# Side-chain swaps in a minibinder against ribosomal protein bS6

How can a small helical protein cover exposed hydrophobic side chains while accommodating the charges around them? This site on small ribosomal subunit protein bS6 from Thermotogota posed that problem: its strands mixed aromatic and aliphatic residues with glutamates and arginines, beside a lysine-rich helix.

Target sequence: MKRIYEVMFIVSPELSEEARNAEVEKVKSWIEEKVGGEIEHWERWGMRKLAYRTHQGYTEGDYAWGIFKAEPDKVNELDGLFRINSQNTFRWQVFRREDLEKAEKNKAKKAEETQEVIVEEPVAADEE

Starting binder, 74 residues: SRARREALELLRAALRQNALLRLRFMIGDPRRVERLYRRFLRLLDRGDLEAAAELLGPPGRSFYRYFRERFVAQ

Backbone model:
């Protein structure tokens, strides 16, 4: 059963722009190829000043964000890939977006409820 | 429409979900996170969803546009 996930991550400012672009593409390939996920949306927020200092002393970082669908048992592998690559992508969060799942389910339920209301009208009239 | 109104109500709930995690990801100072979160909740309560999303920064702004395009525009 596929779930919906959000990913945010920050790429090291020590890398050149070309190298940072390559790192973002690497993360996309992890999602698509290793996790078997489907990317729904992807954005770059760009180089931004950090509101805190890292232990490396960075004051800025290159932000990226995405939404993808994937099987939950495969998504755990993504955290391990980030940990191995943490010198290049030094901060990340992946979390499930149950709200988006609800939005899609609610849309489907409304169509189903319309059909069920029609069927239920005969059942309500069955109140003998 | 009713479907549009219900999608906007869900967007309000969705903006609130994990808002603290998103603020903490972008902002390191816990006192500033607390102040922004309280202001964010006030904007949500007033129904000013776009302003609330913008207060969260890029994570809120990007999510707001994505949600509206996918679930509210139709």

All structures and outcomes came from computation, not from experiment. Each variant was built on, and compared with, the best design so far, called the template.

## S62N/F63M

Binder Ser62 hydrogen-bonded to target Glu43 and Trp45, while Phe63 lay against target Arg97 and Leu100. The variant was predicted to lose much of its affinity. Asn62 made neither hydrogen bond, and Met63 reached only Arg97. Either loss could have loosened the binder's helix 4.

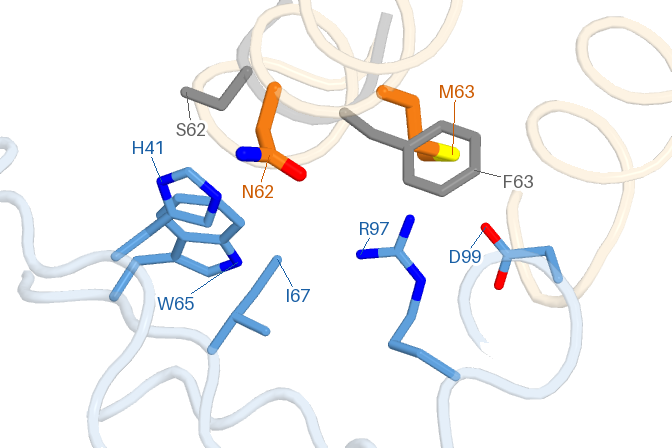
S62N/F63M near target Trp65 and Arg97, with the old binder laid onto the new pose; old side chains are gray, new ones orange and target residues blue. Here and below, any dashes link polar atoms that lie close in one sampled model; only those that persist from model to model count as bonds in the text.

## E6Q/P58V/Y66I

Binder Glu6 paired with target Lys110, Pro58 touched target Trp45 and Arg48, and Tyr66 covered target His41, Ile67 and Leu100. These swaps were predicted to weaken binding greatly. No reliable pose emerged, so the damage could not be traced to particular contacts.

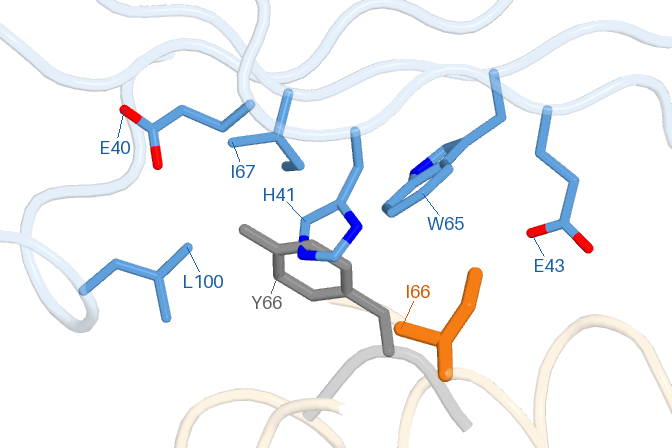
Y66I among target His41, Ile67 and Leu100.

## R2H/R65L

Binder Arg2 had no lasting target contact, and Arg65 only grazed target Glu43. With both replaced, the binder was expected to bind about as well. Neither new residue engaged the target, suggesting that both positions were peripheral. The template stayed.

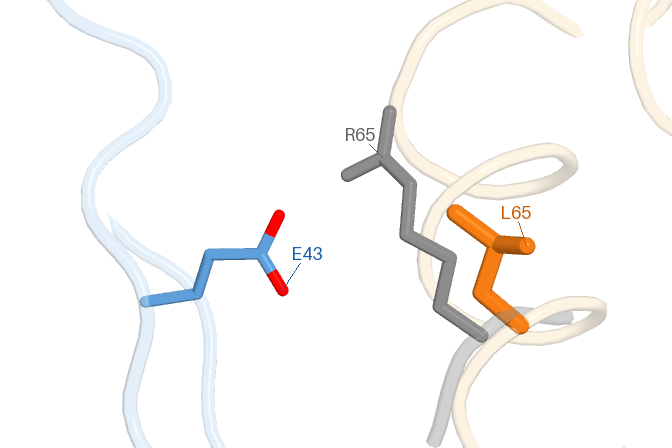
R65L beside target Glu43.

## A14S/N18Q/L21R

On binder helix 1, Ala14 touched target Arg97 and Asp99, Asn18 met target Phe95, and Leu21 brushed target Gln93. The variant roughly kept the template's predicted affinity and was set aside. Ser14 hydrogen-bonded to Asp99 and Arg21 lay across Gln93 and Phe95, but Gln18 made only glancing contacts. Gains and losses may have cancelled.

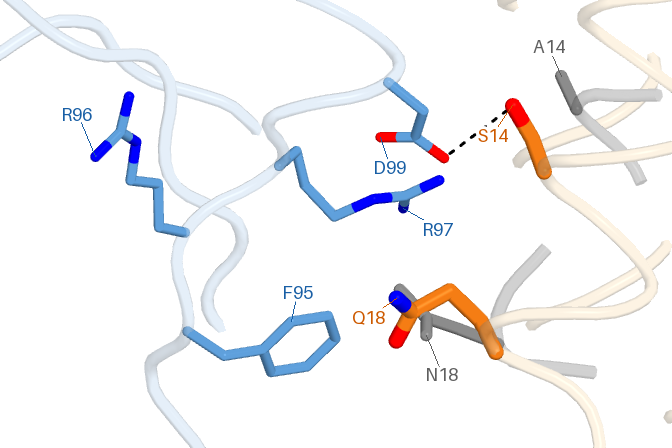
A14S and N18Q near target Phe95, Arg97 and Asp99.

## F63V/Y66Q

The binder's Phe63 and Tyr66 both touched target Leu100, also reaching Arg97 and His41, respectively. The calculation left binding essentially unchanged, and the template stood. Val63 scarcely reached the target, but Gln66 contacted target His41, Trp65 and Leu100. New hydrogen bonds from binder Gln17 and Leu21 may have offset the missing rings.

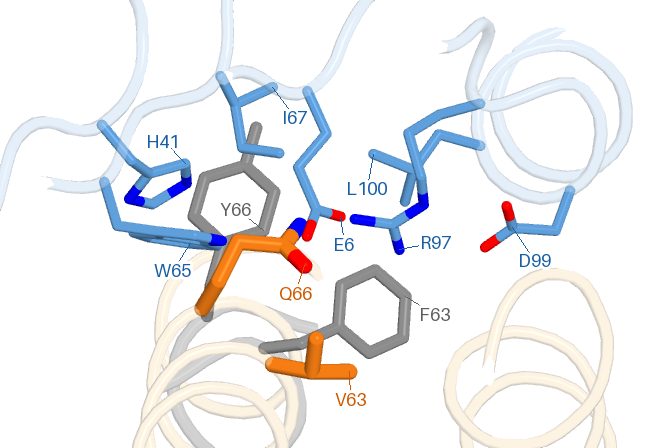
F63V/Y66Q facing target His41, Trp65, Arg97 and Leu100.

## A14S/I27V

Binder Ala14 sat against target Asp99, and the loop residue Ile27 against target Ala51. With these swaps, similar binding was expected, and neither was kept. Ser14 again hydrogen-bonded to Asp99, while the shorter Val27 nearly lost Ala51, plausibly an even trade.

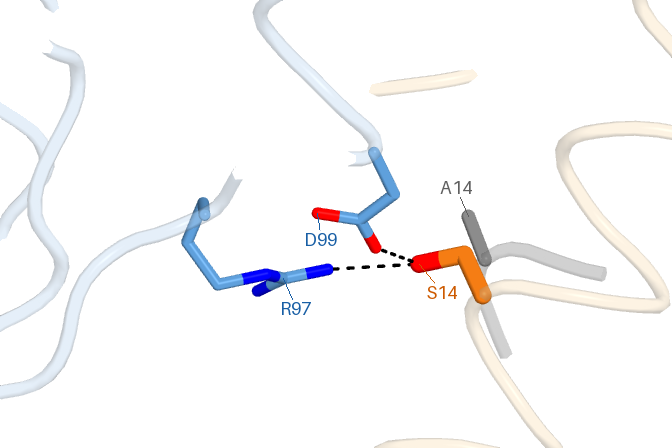
A14S beside target Arg97 and Asp99.

## L21R/A73D

Binder Leu21 only skimmed target Gln93, and Ala73, near the chain's end, had no stable partner. The variant was predicted to gain affinity and became the template. Arg21 rested on target Gln93 and Phe95, and binder Asn18 traded Phe95 for a hydrogen bond to target Asp99. Asp73 made no steady contact, so arginine's reach seemed the likelier cause, although L21R had brought no net gain alongside A14S/N18Q.

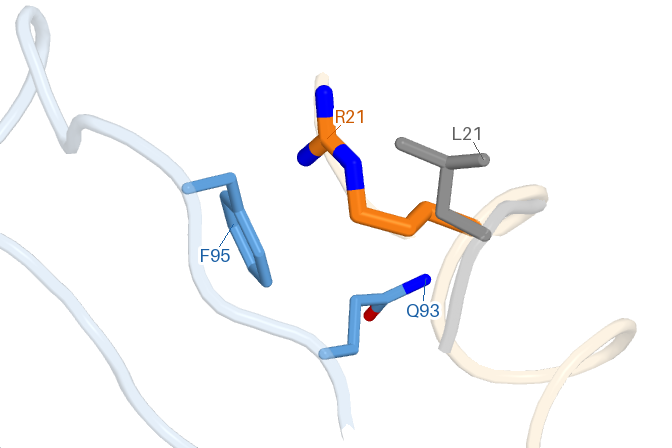
L21R with target Gln93 and Phe95.

## A14H/R21S/P58M

Binder Ala14 touched target Asp99, Arg21 spanned target Gln93 and Phe95, and Pro58 met target Trp45 and Arg48. Modelling indicated much weaker binding. His14 added contacts and Met58 kept proline's partners, but Ser21 hardly reached Phe95, and the binder's Asn18 hydrogen bond to Asp99 vanished. Shortening residue 21 or crowding position 14 could have been responsible.

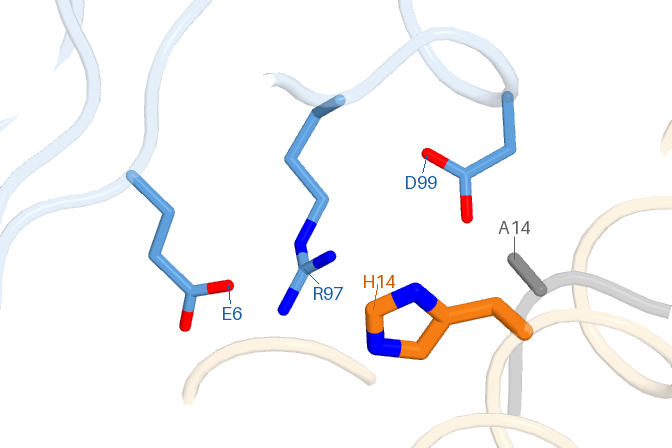
A14H near target Glu6, Arg97 and Asp99.

## F25E/S62L/R70L

Binder Phe25 nestled among target Met8, Ile10, Tyr63, Arg91, Trp92 and Gln93. Ser62 hydrogen-bonded to target Glu43 and Trp45, and Arg70 paired with target Glu104. With all three replaced, the binder was expected to bind far worse. The pose shifted, Glu25 made only hydrogen bonds, and the leucines lost those polar links. Putting a charge into a largely hydrophobic pocket was probably costly, though this was not isolated.

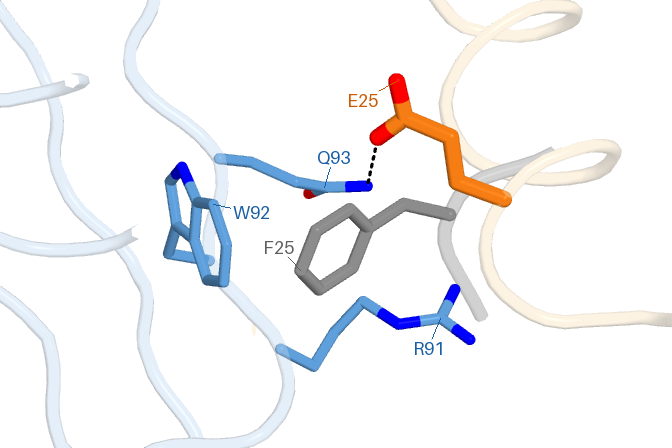
F25E near target Arg91, Trp92 and Gln93, with the old binder laid onto the new pose.

## L10D/R22N/P58F

Binder Leu10 lay along target Lys102, Ala103 and Asn106. Arg22 paired with target Glu6 but sat near the like-charged Arg97, and Pro58 touched target Trp45 and Arg48. Predicted affinity rose, and this variant became the template.

Asp10 formed a salt bridge with Lys102 and a hydrogen bond with Asn106. Asn22 hydrogen-bonded to target Gln93, while binder Arg21 took over both the Glu6 bridge and the proximity to Arg97. Phe58 offered proline's partners a broad aromatic face. Charge pairing and ring packing may both have helped, but their shares could not be separated.

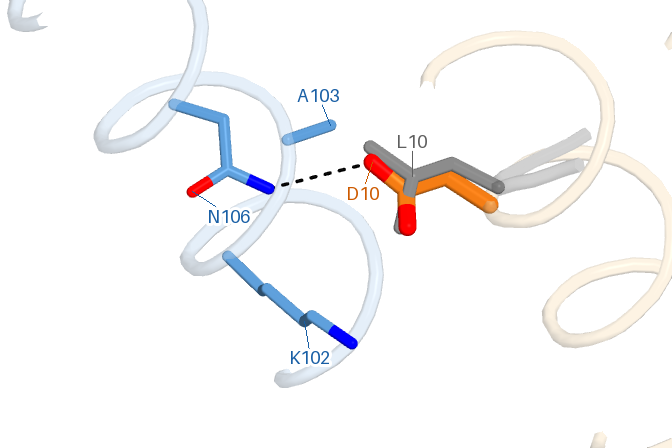
L10D alongside target Lys102, Ala103 and Asn106.

## Q17Y/I27K/Y66H

Binder Gln17 grazed target Asp99, Ile27 touched target Ala51, and Tyr66 covered target His41, Ile67 and Leu100. The swaps were predicted to weaken binding severely. The binder could not be placed with confidence, which left the cause unexplained.

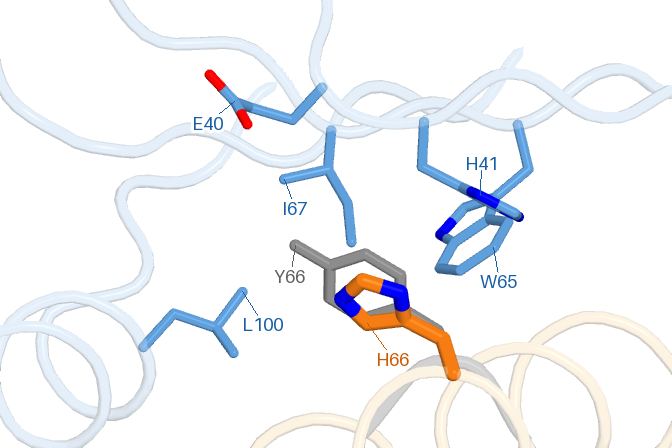
Y66H near target His41, Ile67 and Leu100, with the variant laid onto the template's pose.

## A3S/F25R/F63H

Binder Ala3 brushed target Lys110, Phe25 filled the pocket around target Met8 and Ile10, and Phe63 met target Trp65, Arg97 and Leu100. With these swaps, far poorer binding was expected. Ser3 and His63 hydrogen-bonded to Lys110 and Arg97, respectively, but Arg25 retained only target Gln93. The new bonds probably could not repay the lost hydrophobic packing.

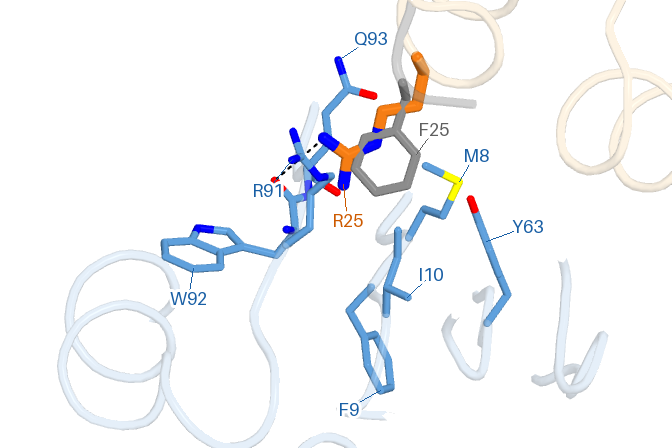
F25R with target Met8, Ile10, Tyr63, Trp92 and Gln93.

## E6I/R21G/F58M

The binder's Glu6 and Arg21 formed salt bridges with the target's Lys110 and Glu6, respectively, while Phe58 lay on target Trp45 and Arg48. The variant was predicted to suffer a large loss of affinity. It gave no trustworthy pose, so the removal of both bridges and glycine's tendency to destabilize helices remained only possible reasons.

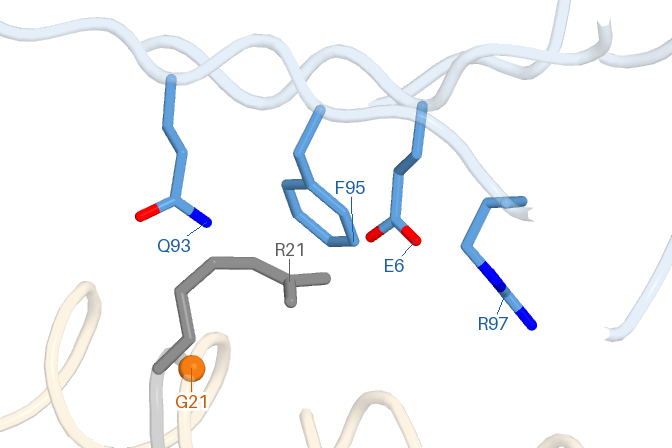
R21G near target Glu6, Gln93, Phe95 and Arg97.

## R4L/R24A/P59R

Binder Arg4 had no steady partner, Arg24 shared a backbone hydrogen bond with target Arg91, and Pro59 fitted against target Met8 and Trp45. Computed binding fell sharply. No dependable complex was obtained. A long, charged residue might suit proline's nonpolar niche poorly, but that was conjecture.

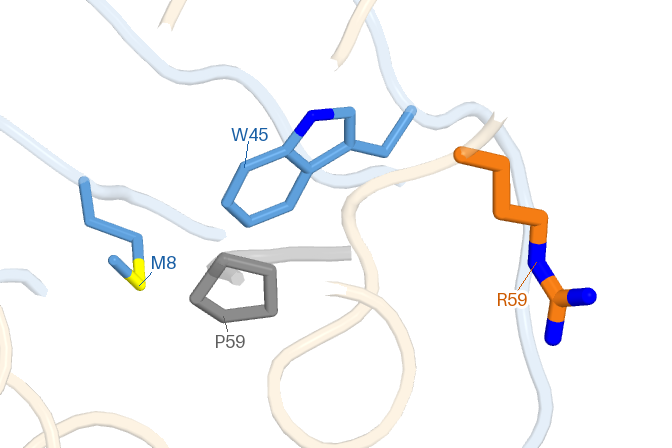
P59R beside target Met8 and Trp45, with the variant laid onto the template's pose.

## A14S/N22Y/Y66F

Binder Ala14 touched target Asp99, Asn22 hydrogen-bonded to target Gln93, and Tyr66 covered target His41, Ile67 and Leu100. The altered binder was expected to match the template and was not adopted. Phe66 kept those partners, suggesting that the hydroxyl was dispensable. Ser14 bonded to Asp99 and Tyr22 to target Glu6 and Arg97, perhaps balancing the polar links that binder Asp10 lost.

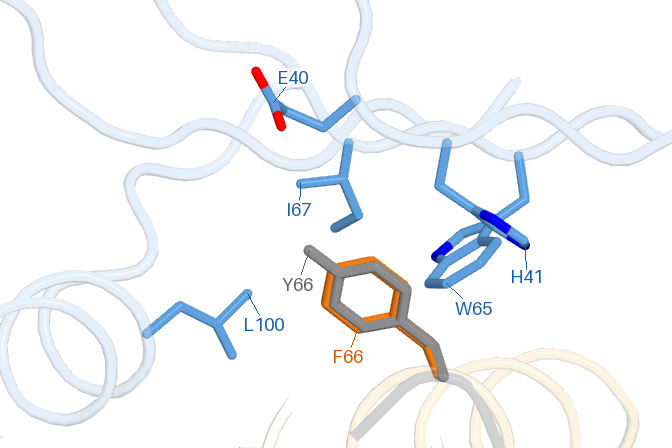
Y66F among target His41, Trp65, Ile67 and Leu100.

## A3R/R5Q/F25R

Binder Ala3 skimmed target Lys110, Arg5 had no lasting contact, and Phe25 occupied its pocket on the target's strands. The variant was predicted to bind much more weakly. Its pose was too uncertain to interpret, but the result echoed both earlier variants lacking Phe25.

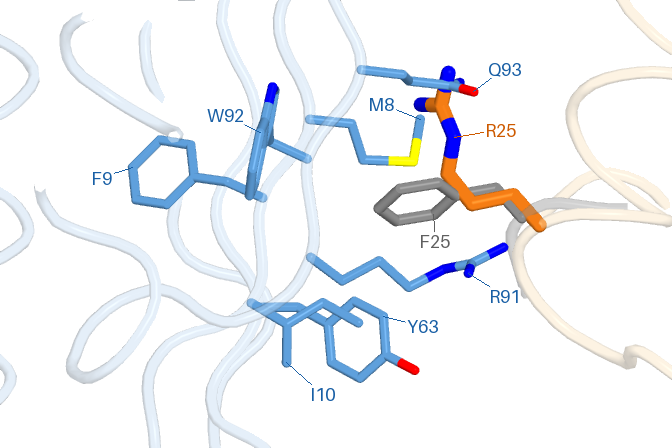
F25R near target Met8, Ile10, Tyr63 and Trp92, with the variant laid onto the template's pose.

## A3H/D10Q/R24I

Binder Ala3 lay just within reach of target Lys110, Asp10 engaged target Lys102 and Asn106, and Arg24 had its backbone bond with target Arg91. The swaps were predicted to leave binding about the same, so the template remained. Gln10 touched only target Ala103 and Ile24 lost the backbone bond, but His3 hydrogen-bonded to Lys110, possibly compensating.

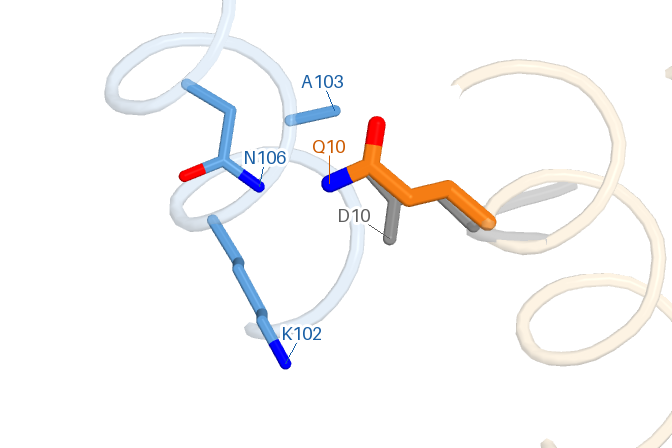
D10Q alongside target Lys102, Ala103 and Asn106.

## R4E/F67Y

Binder Arg4 made no steady contact, while Phe67 rested on target Leu100 and Ala103. With both swapped, comparable binding was expected, and neither swap was carried forward. Tyr67 preserved the ring's contacts, which probably sufficed. Elsewhere, binder Glu6 lost its salt bridge and Arg70 gained one with target Glu40.

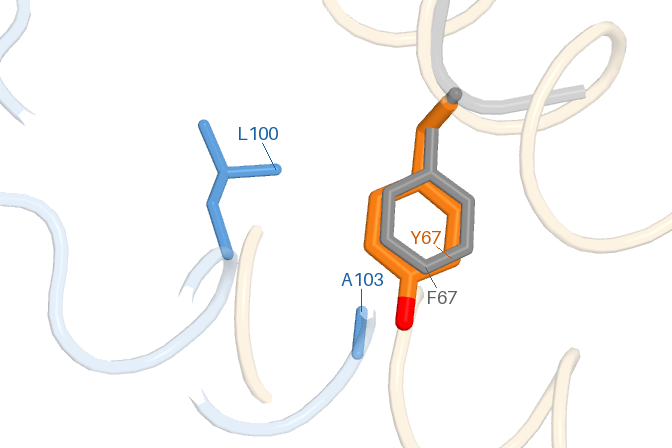
F67Y beside target Leu100 and Ala103.

## A3K/R21W

Binder Ala3 grazed target Lys110, and Arg21 paired with target Glu6 while covering Gln93 and Phe95. The variant was predicted to lose affinity. Trp21 kept only Phe95, Lys3 lay against the like-charged Lys110, and binder Asp10 lost its salt bridge. Bulk may have been a poor substitute for arginine's charge, though Lys3 could also have contributed.

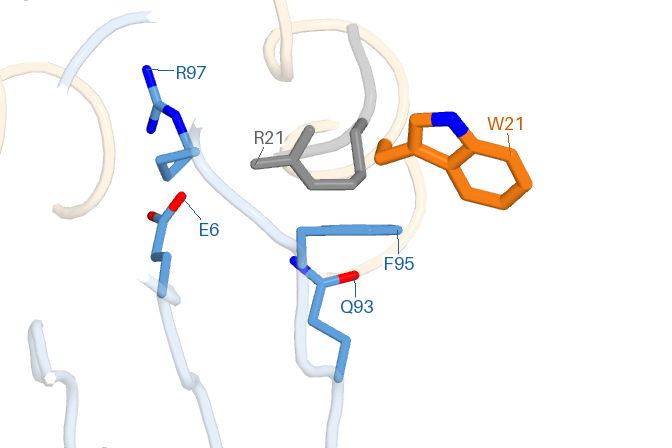
R21W with target Glu6, Gln93, Phe95 and Arg97.

## The overall best design

The best design combined L21R/A73D with L10D/R22N/P58F. It was predicted to bind far better than the start, with a confidently modelled interface.

Final sequence: SRARREALEDLRAALRQNALRNLRFMIGDPRRVERLYRRFLRLLDRGDLEAAAELLGFPGRSFYRYFRERFVDQ

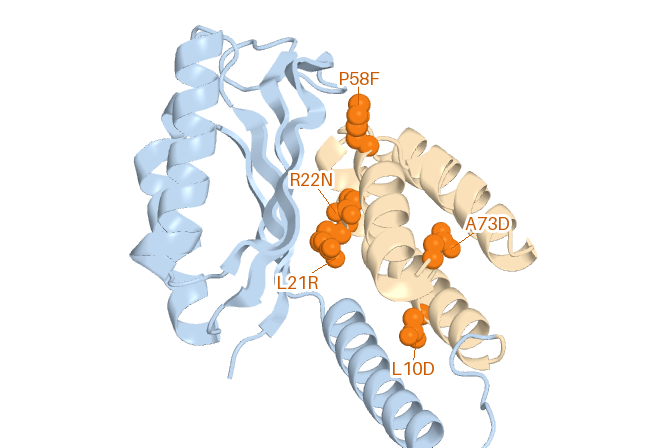
The whole final complex, with the target pale blue, the binder pale orange and side chains that differ from the start as orange spheres.

## What this target wants from a binder

The predictions favored nonpolar cover for the target's strands. Binder Phe25 filled the pocket around target Met8, Ile10, Tyr63 and Trp92, while Phe58 and Pro59 covered target Trp45, next to a small hydrogen-bonding Ser62. Binder rings at 63, 66 and 67 gathered around target Leu100, with some latitude: variants carrying Y66F, F67Y or even F63V/Y66Q held level.

Around that core, the models favored matched polar groups: a long, positive Arg21 reaching target Glu6, Gln93 and Phe95, with binder Asn18 and Asn22 supplying hydrogen bonds. Binder Glu6 and Asp10 faced the target's lysines, although either bridge could be lost without a net penalty.

The predictions argued against a charge at binder position 25, short or aromatic replacements for Arg21, larger residues at 62 and, more tentatively, arginine at 59. Each was tested only alongside other swaps, so the cautions that recurred across variants carried the most weight.